# Substitutions in a minibinder against a CENP-V/GFA domain protein

The target is a CENP-V/GFA domain-containing protein from leotiomyceta.

Target sequence: MKTSLCHCRPCRKISGGTASLNLTVPDKNFVLKTGELKKVRTTHVDEGFDFSIAFCPDCGSPIYGQPHPNPGDPELGIVVIQVGTLDNMGPLKATPTVEINVKHRLPWVGKVESAHQKRTYVD

Starting minibinder: NNEMSWEEAKKYMKEYIEAVAKKHGVDINELYKLAEEFIKKNKPIDPADALFQFYILLKRIVRSQ

Co-folded model of the target and the binder:
């Protein structure tokens, strides 16, 4: 499984840290094992798309984000999992293959040298 | 298996391209060309992650019309 490290401002808020380690999966393959997650909907401050954050109401941990398409567009078909919340340590131990939104990387945070570097989501 | 293949990602990209071209009157052939170039550049990363990034690219193109 390949993960991404995202430095965007919403990801810093979600993780409460310098970046978010993300695993993106098809939403149809994501099976919620409990009915305990709560969702909030917000807007990405830089990109303007809406997304929902699903979190555990008992501990407050953000579990995944789900981006929403613009009205009239097809469903996006993916969810973005916070890797640090997975029981399986494999994705957490793997070096991310890409860093995205690196224009927001804090000056004291080192880059992952083997990862592809993307200034925004695209470039 | 809960991973997306590039073949599955291409199917989603086709749907996005067709919807954007119809809705906004953008040249569908240019969008297919853009998708081919995007896939080539992004082969090293996860297809599901790249798919979302491609959707963001399409949104930017529409805004520049």
């Amino acid at each position: 499984m390949k993960t991404s490290l995202c430095h965007c401002r919403p990801c810093r808020k979600i993780s409460g840290g310098t970046a978010s380690l993300n695993l993106t999966v098809p939403d149809k393959n994501f099976v919620l094992k409990t009915g305990e997650l709560k969702k909030v909907r917000t807007t990405h401050v830089d990109e303007g798309f809406d997304f929902s954050i699903a979190f555990c109401p008992d501990c407050g941990s953000p579990i995944y984000g789900q981006p929403h398409p613009n009205p009239g567009d097809p469903e996006l078909g993916i969810v973005v999992i916070q890797v640090g919340t997975l029981d399986n340590m494999g994705p957490l131990k793997a070096t991310p293959t890409v860093e995205i939104n690196v224009k927001h990387r804090l000056p004291w945070v080192g880059k992952v040298e083997s990862a592809h570097q993307k200034r925004t989501y695209v470039d | 298996n809960n991973e997306m293949s590039w073949e599955e990602a291409k199917k989603y990209m086709k749907e996005y391209i067709e919807a954007v071209a119809k809705k906004h009157g953008v040249d569908i052939n240019e969008l297919y060309k853009l998708a081919e170039e995007f896939i080539k550049k992004n082969k090293p990363i996860d297809p599901a992650d790249a798919l979302f990034q491609f959707y963001i690219l399409l949104k930017r193109i529409v805004r520049s019309q």

All structures and outcomes here come from computational prediction, not from measurement.

## N2E + A48M

Binder Asn2, in the N-terminal loop, lies against target Asn29, and Ala48 in helix 3 rests on target Thr24. With both replaced, predicted affinity falls. Glu2 forms a salt bridge with target Lys2 and Met48 reaches target Pro26, but binder Glu3 and Met4 lose their hold on target Met1 and Pro26. The longer methionine may displace the binder's N-terminus, though either substitution could be responsible.

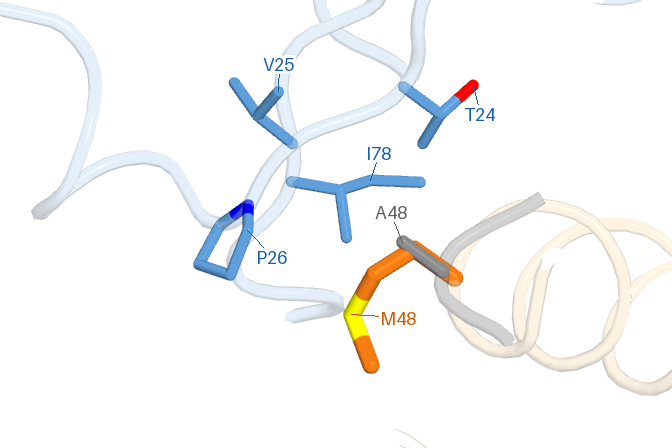
A48M beside target Thr24, Val25, Pro26 and Ile78, with the old side chain gray, the new one orange and target residues blue. Dashes in these pictures mark polar contacts in a single prediction; the discussion ignores those that don't recur across predictions.

## A19L + R60W

Ala19 in binder helix 1 touches target Pro74, while Arg60 in helix 3 makes a salt bridge to target Glu47, a hydrogen bond to Thr120 and contact with Val122. The variant scores below the parent. Leu19 adds target Asp73 and Trp60 keeps all three partners, but the charge pair is gone, as is binder Lys23's hydrogen bond to target Pro71. The added bulk apparently fails to repay these polar losses.

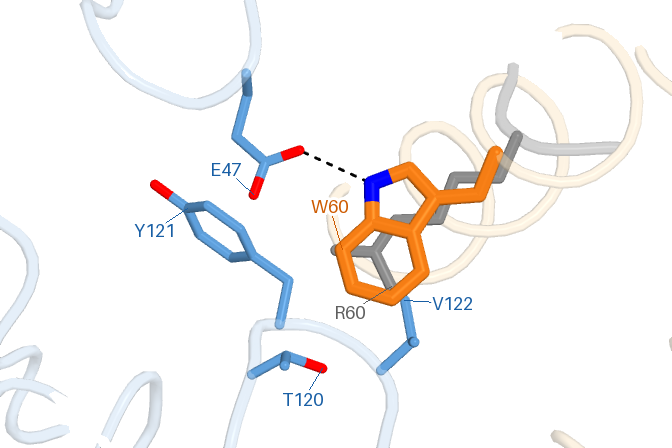
R60W with target Glu47, Thr120, Tyr121 and Val122.

## Y12K + P44E

Tyr12 in binder helix 1 leans on target Gly77. Pro44, in the loop before helix 3, contacts target His116 and makes a backbone hydrogen bond to target Lys2. Predicted binding is improved, and this variant becomes the parent. Glu44 keeps those contacts and hydrogen-bonds to His116, which proline cannot do. Lys12 only grazes the target, but binder Tyr16 gains a bond to the backbone of target Pro74. Either substitution could underlie the gain.

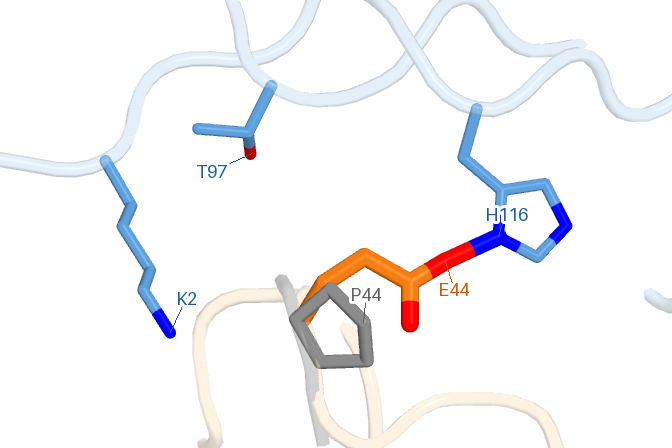
P44E with target Lys2, Thr97 and His116.

## E3D + K43G

The binder's loop residues Glu3 and Lys43 only skim the target, both near Lys2. Predicted binding is essentially unchanged. Asp3 and Gly43 are just as peripheral, suggesting that neither original side chain contributes much here.

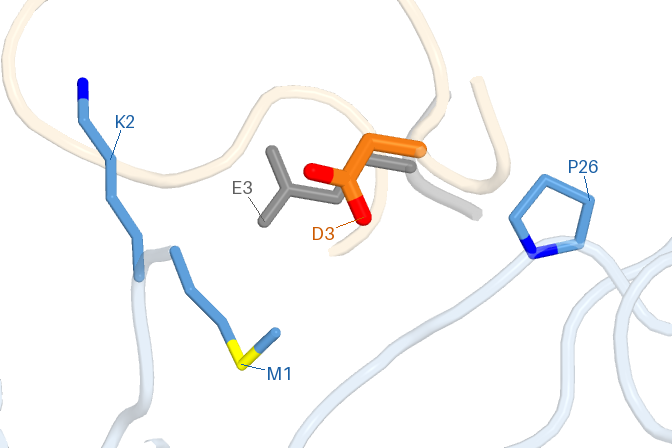
E3D with target Met1, Lys2 and Pro26.

## A19S

Binder Ala19 offers its methyl group to target Pro74. With serine there, the variant scores level with the parent. That contact loosens and binder Lys23 loses its bond to target Pro71, so both seem dispensable.

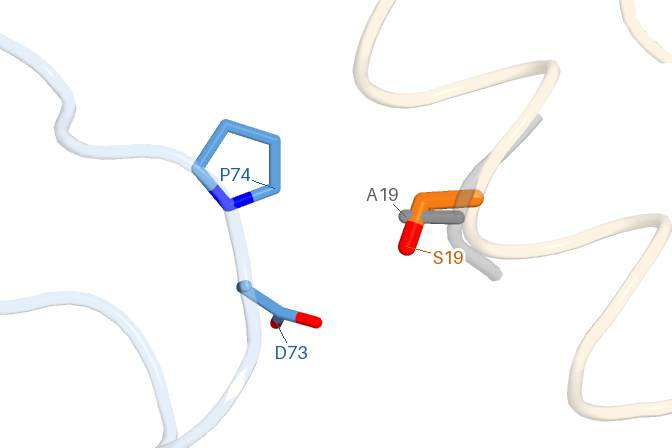
A19S with target Asp73 and Pro74.

## N2I

Binder Asn2 hydrogen-bonds to target Asn29 through its backbone. Predicted affinity rises with isoleucine, which is carried forward. Ile2 preserves the bond and settles against target Met1 and Val25, while binder Glu3 gains a bond to the backbone of target Lys2. Covering this hydrophobic patch with a branched nonpolar side chain is the likely benefit.

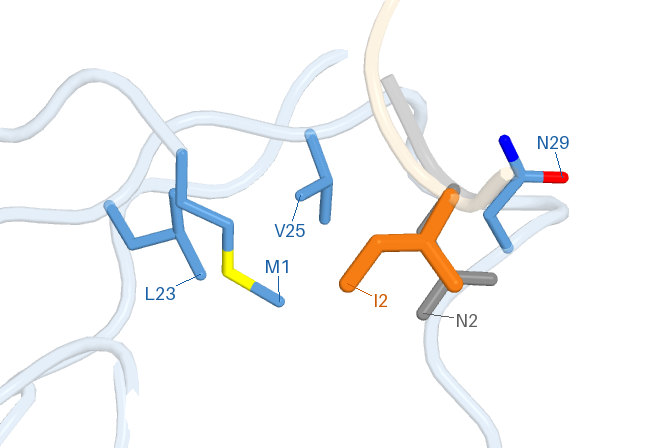
N2I with target Met1, Leu23, Val25 and Asn29.

## I2N + E44P

These substitutions restore two starting residues. In the parent, Ile2 covers target Met1 and Val25, and Glu44 now only brushes target Lys2 and Thr97. Predicted affinity falls sharply. Asn2 gives up the hydrophobic patch, binder Glu3 lets go of target Met1 and Lys2, and Pro44 makes just a backbone bond to Lys2. Losing isoleucine probably explains part of the drop, and proline's rigidity may add to it.

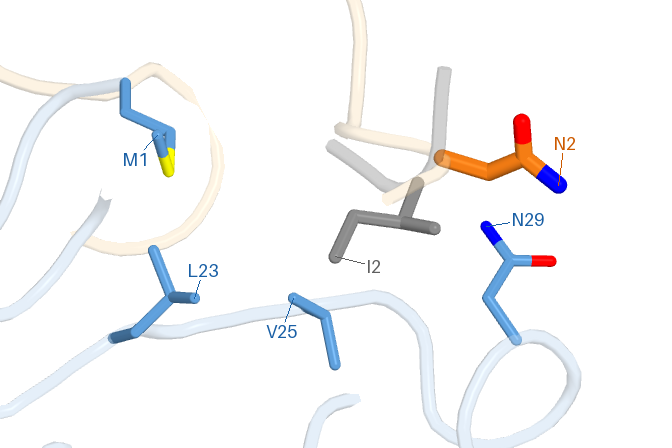
I2N with target Met1, Leu23, Val25 and Asn29.

## A21S

Ala21 in binder helix 1 has no consistent contact with the target. Serine leaves predicted binding about where it was. It finds no partner either, as expected away from the interface.

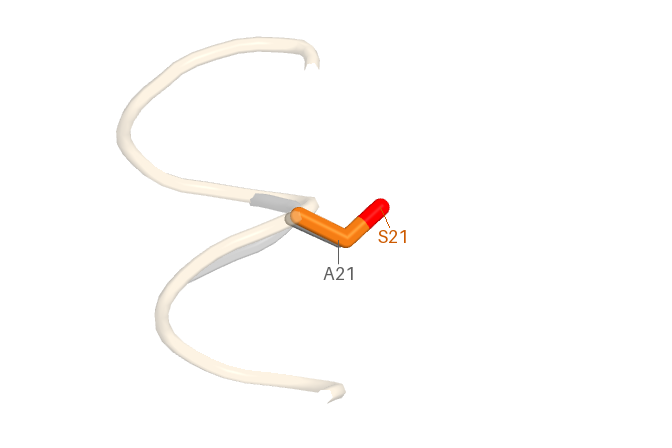
A21S, with no target residue near enough to draw.

## F38A + R60L

Phe38 in binder helix 2 lightly touches target Lys118 and Val122, and Arg60 bonds to target Glu47 and Thr120. Predicted binding is reduced. Leu60 meets Val122 but cannot make the polar bonds, Ala38 is out of reach, and binder Leu57 slips off Val122. Removing the phenyl ring may loosen support for helix 3, so the loss cannot be assigned to position 60 alone.

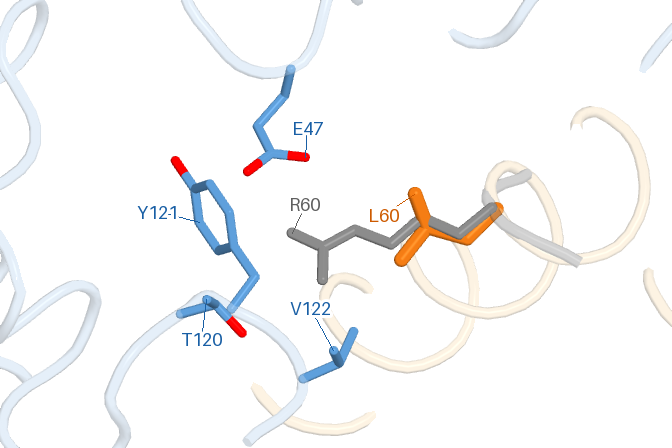
R60L with target Glu47, Thr120, Tyr121 and Val122.

## E3K + E15L

Binder Glu3 contacts target Met1 and the backbone of Lys2, while Glu15 in helix 1 grazes target Pro74. The pair scores on a par with the parent. Lys3 keeps Met1, reaches target Leu23 and bonds to the backbone of Thr24, and Leu15 stays marginal. Position 3 appears able to trade partners even with its charge reversed.

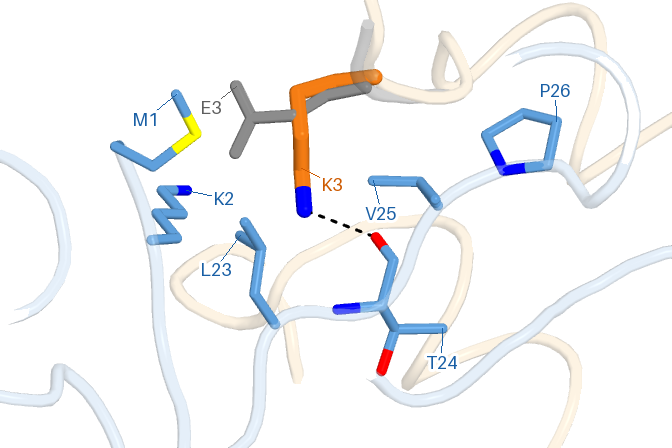
E3K with target Met1, Lys2 and Leu23 through Pro26.

## E44Q + R60Q

Binder Glu44 sits loosely by target Lys2 and Thr97, and Arg60 pairs with target Glu47 and bonds to Thr120. Predicted affinity holds steady. Gln44 hydrogen-bonds to target Thr97 and His116, whereas Gln60 makes only faint contact. Either the salt bridge is less important than it looks, or the bonds at position 44 compensate.

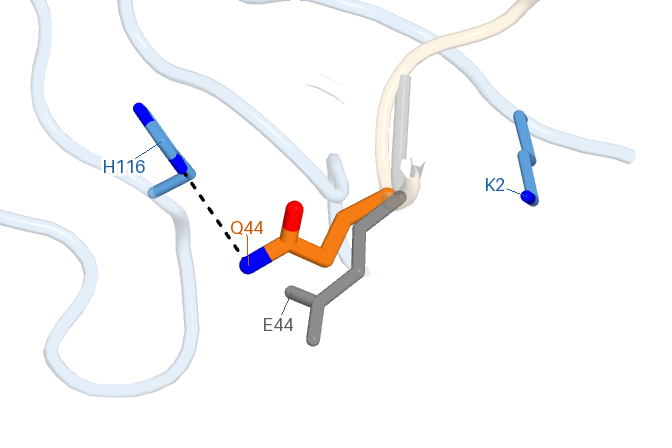
E44Q with target Lys2 and His116.

## E3R + E44V

Binder Glu3 touches target Met1 and Lys2, and Glu44 lies at the edge of Lys2 and Thr97. There is no clear change in predicted binding. Arg3 brings a like charge close to Lys2, while Val44 contacts target His116 and bonds to Lys2 through its backbone. Neither position seems to require an acid.

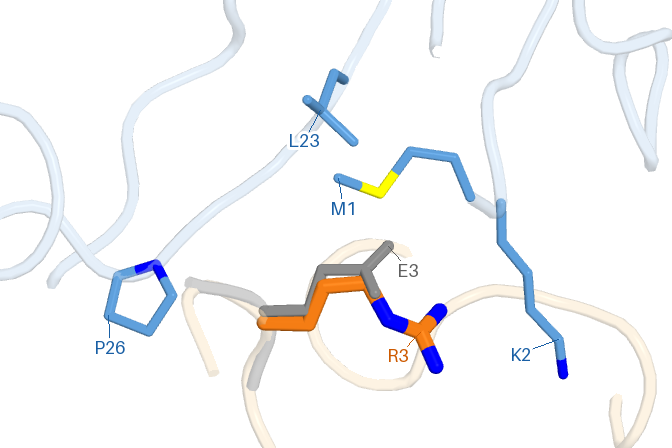
E3R with target Met1, Lys2, Leu23 and Pro26.

## I56Y + R63Y

Ile56 in binder helix 3 nestles among target Phe49, Tyr121 and Val122, and Arg63 only approaches target Glu47. This variant scores far below the parent. Tyr56 keeps those neighbours and hydrogen-bonds to Glu47, which loses its salt bridge with binder Arg60, while Tyr63 meets target Asn70. Since Gln60 was tolerated, crowding at position 56 is a more plausible cause than the lost bridge alone, though Tyr63 may contribute.

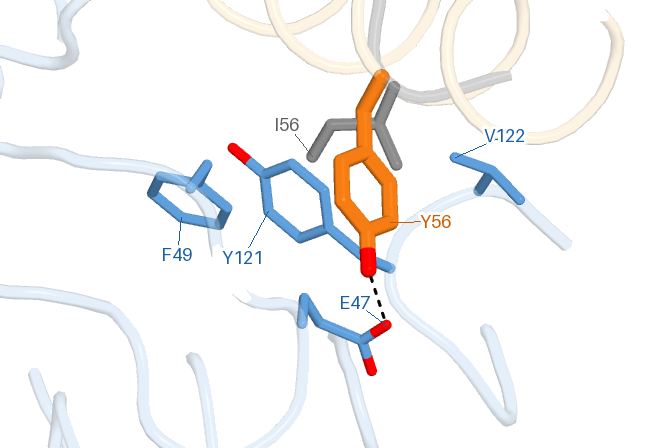
I56Y with target Glu47, Phe49, Tyr121 and Val122.

## E15A

Binder Glu15 makes only glancing contact with target Pro74. Trimming it to alanine leaves predicted affinity much the same. Ala15 is equally marginal, consistent with the earlier tolerance of leucine.

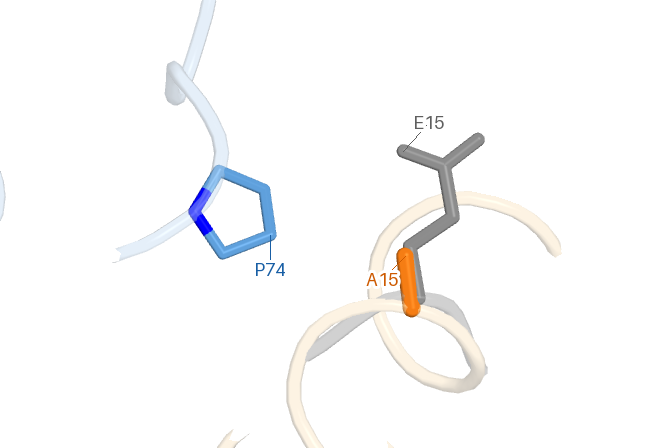
E15A with target Pro74.

## F52Y

Phe52 in binder helix 3 is surrounded by target Phe49, Pro67, Leu76, Ile78 and Tyr121. Adding a hydroxyl reduces predicted binding. Tyr52 loses Leu76, which binder Leu51 picks up, and gains no hydrogen bond. Burying an unpaired polar group in this hydrophobic pocket is the likely cost.

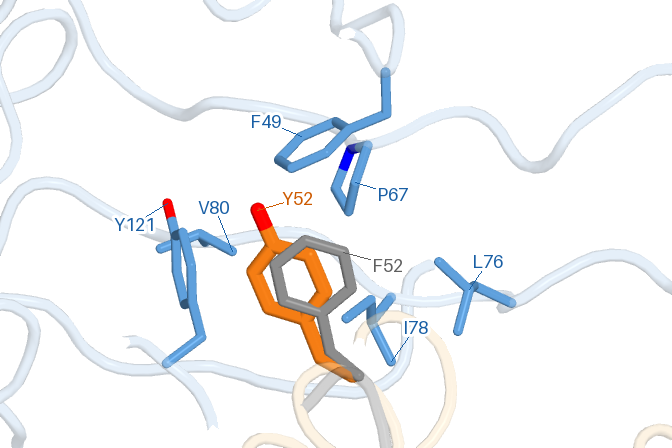
F52Y with target Phe49, Pro67, Leu76, Ile78, Val80 and Tyr121.

## D46N + K59M

Binder Asp46, just before helix 3, makes little contact with nearby target Lys2 and Thr24, while Lys59 hydrogen-bonds to target Asn70. The variant scores above the parent and replaces it. Asn46 bonds to the backbones of both Lys2 and Thr24, whereas Met59 loses its bond and keeps only slight contact. An amide can donate hydrogen bonds where a carboxylate cannot, which makes Asn46 an attractive explanation, but it is not tested alone.

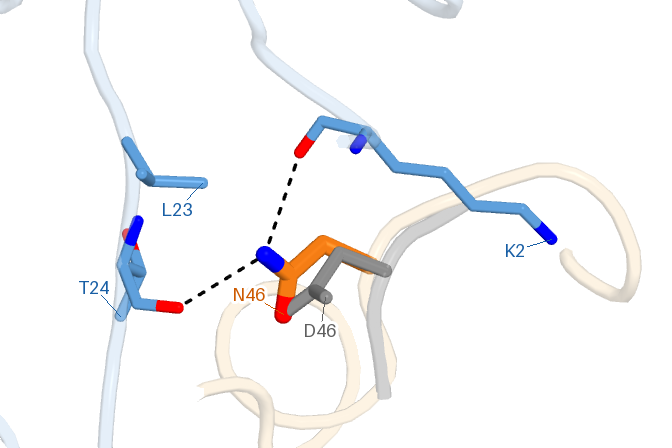
D46N with target Lys2, Leu23 and Thr24.

## E3F + A19S

Binder Glu3 contacts target Met1 and Lys2, and Ala19 rests on target Pro74. Predicted binding is about the same after both substitutions. Phe3 lies against target Met1 and Leu23, but binder Ile2 loses Met1, and Ser19 again sits loosely. The ring may simply exchange one hydrophobic contact for another.

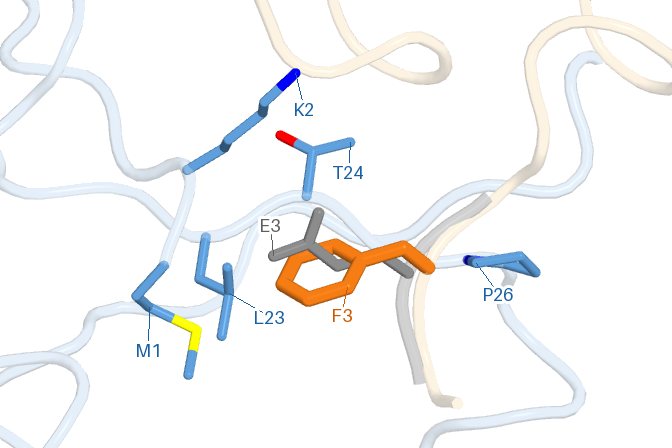
E3F with target Met1, Lys2, Leu23, Thr24 and Pro26.

## N1S

Binder Asn1 is only faintly in touch with target Asn29. The serine variant scores alongside the parent. Ser1 is similarly detached, as might be expected at a chain end.

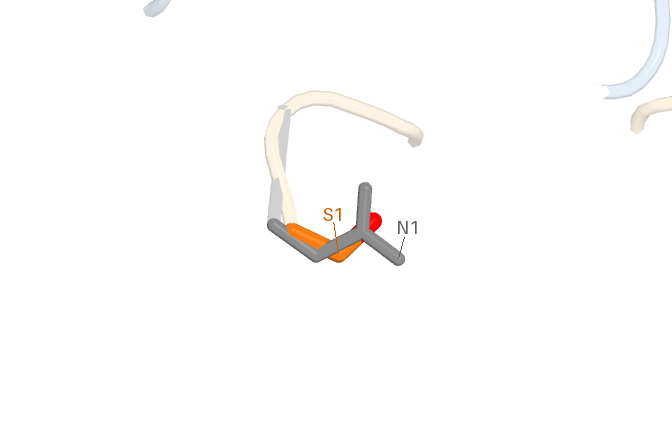
N1S, with no target residue close enough to show.

## The final design

The best design carries N2I + Y12K + P44E + D46N + K59M. It scores far above the starting minibinder, and its interface is predicted with confidence.

Final sequence: NIEMSWEEAKKKMKEYIEAVAKKHGVDINELYKLAEEFIKKNKEINPADALFQFYILLMRIVRSQ

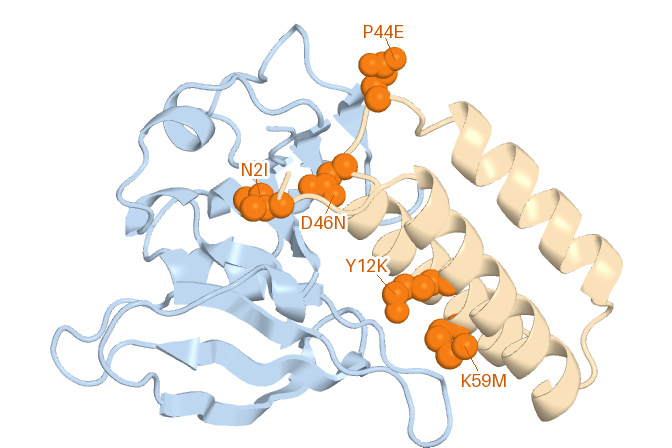
The final complex, with the target pale blue, the binder pale orange and side chains that differ from the start as orange spheres.

## What this target wants from a binder

The predictions favor a hydrophobic core on binder helix 3: phenylalanine at 52 against target Phe49, Pro67, Leu76 and Ile78, and a compact aliphatic residue at 56 against Phe49, Tyr121 and Val122. Binder Tyr16 and Tyr55 grip the target loop from Pro69 to Leu76, and Asn42 and Gln53 bond to target Lys118, although none of these four is varied.

The clearest single predicted gain comes from isoleucine at binder position 2, covering target Met1 and Val25. Paired substitutions also point to an amide at 46 for the target backbone, a residue other than proline at 44, and a polar side chain at 60. Binder positions 1, 3, 15, 21 and 43 appear permissive, and 19 accepts alanine or serine.

The predictions disfavor a hydroxyl on the ring at 52. With less certainty, since these changes come in pairs, they also disfavor extra bulk at 19, 48 or 56, a hydrophobic residue at 60 and removal of Phe38.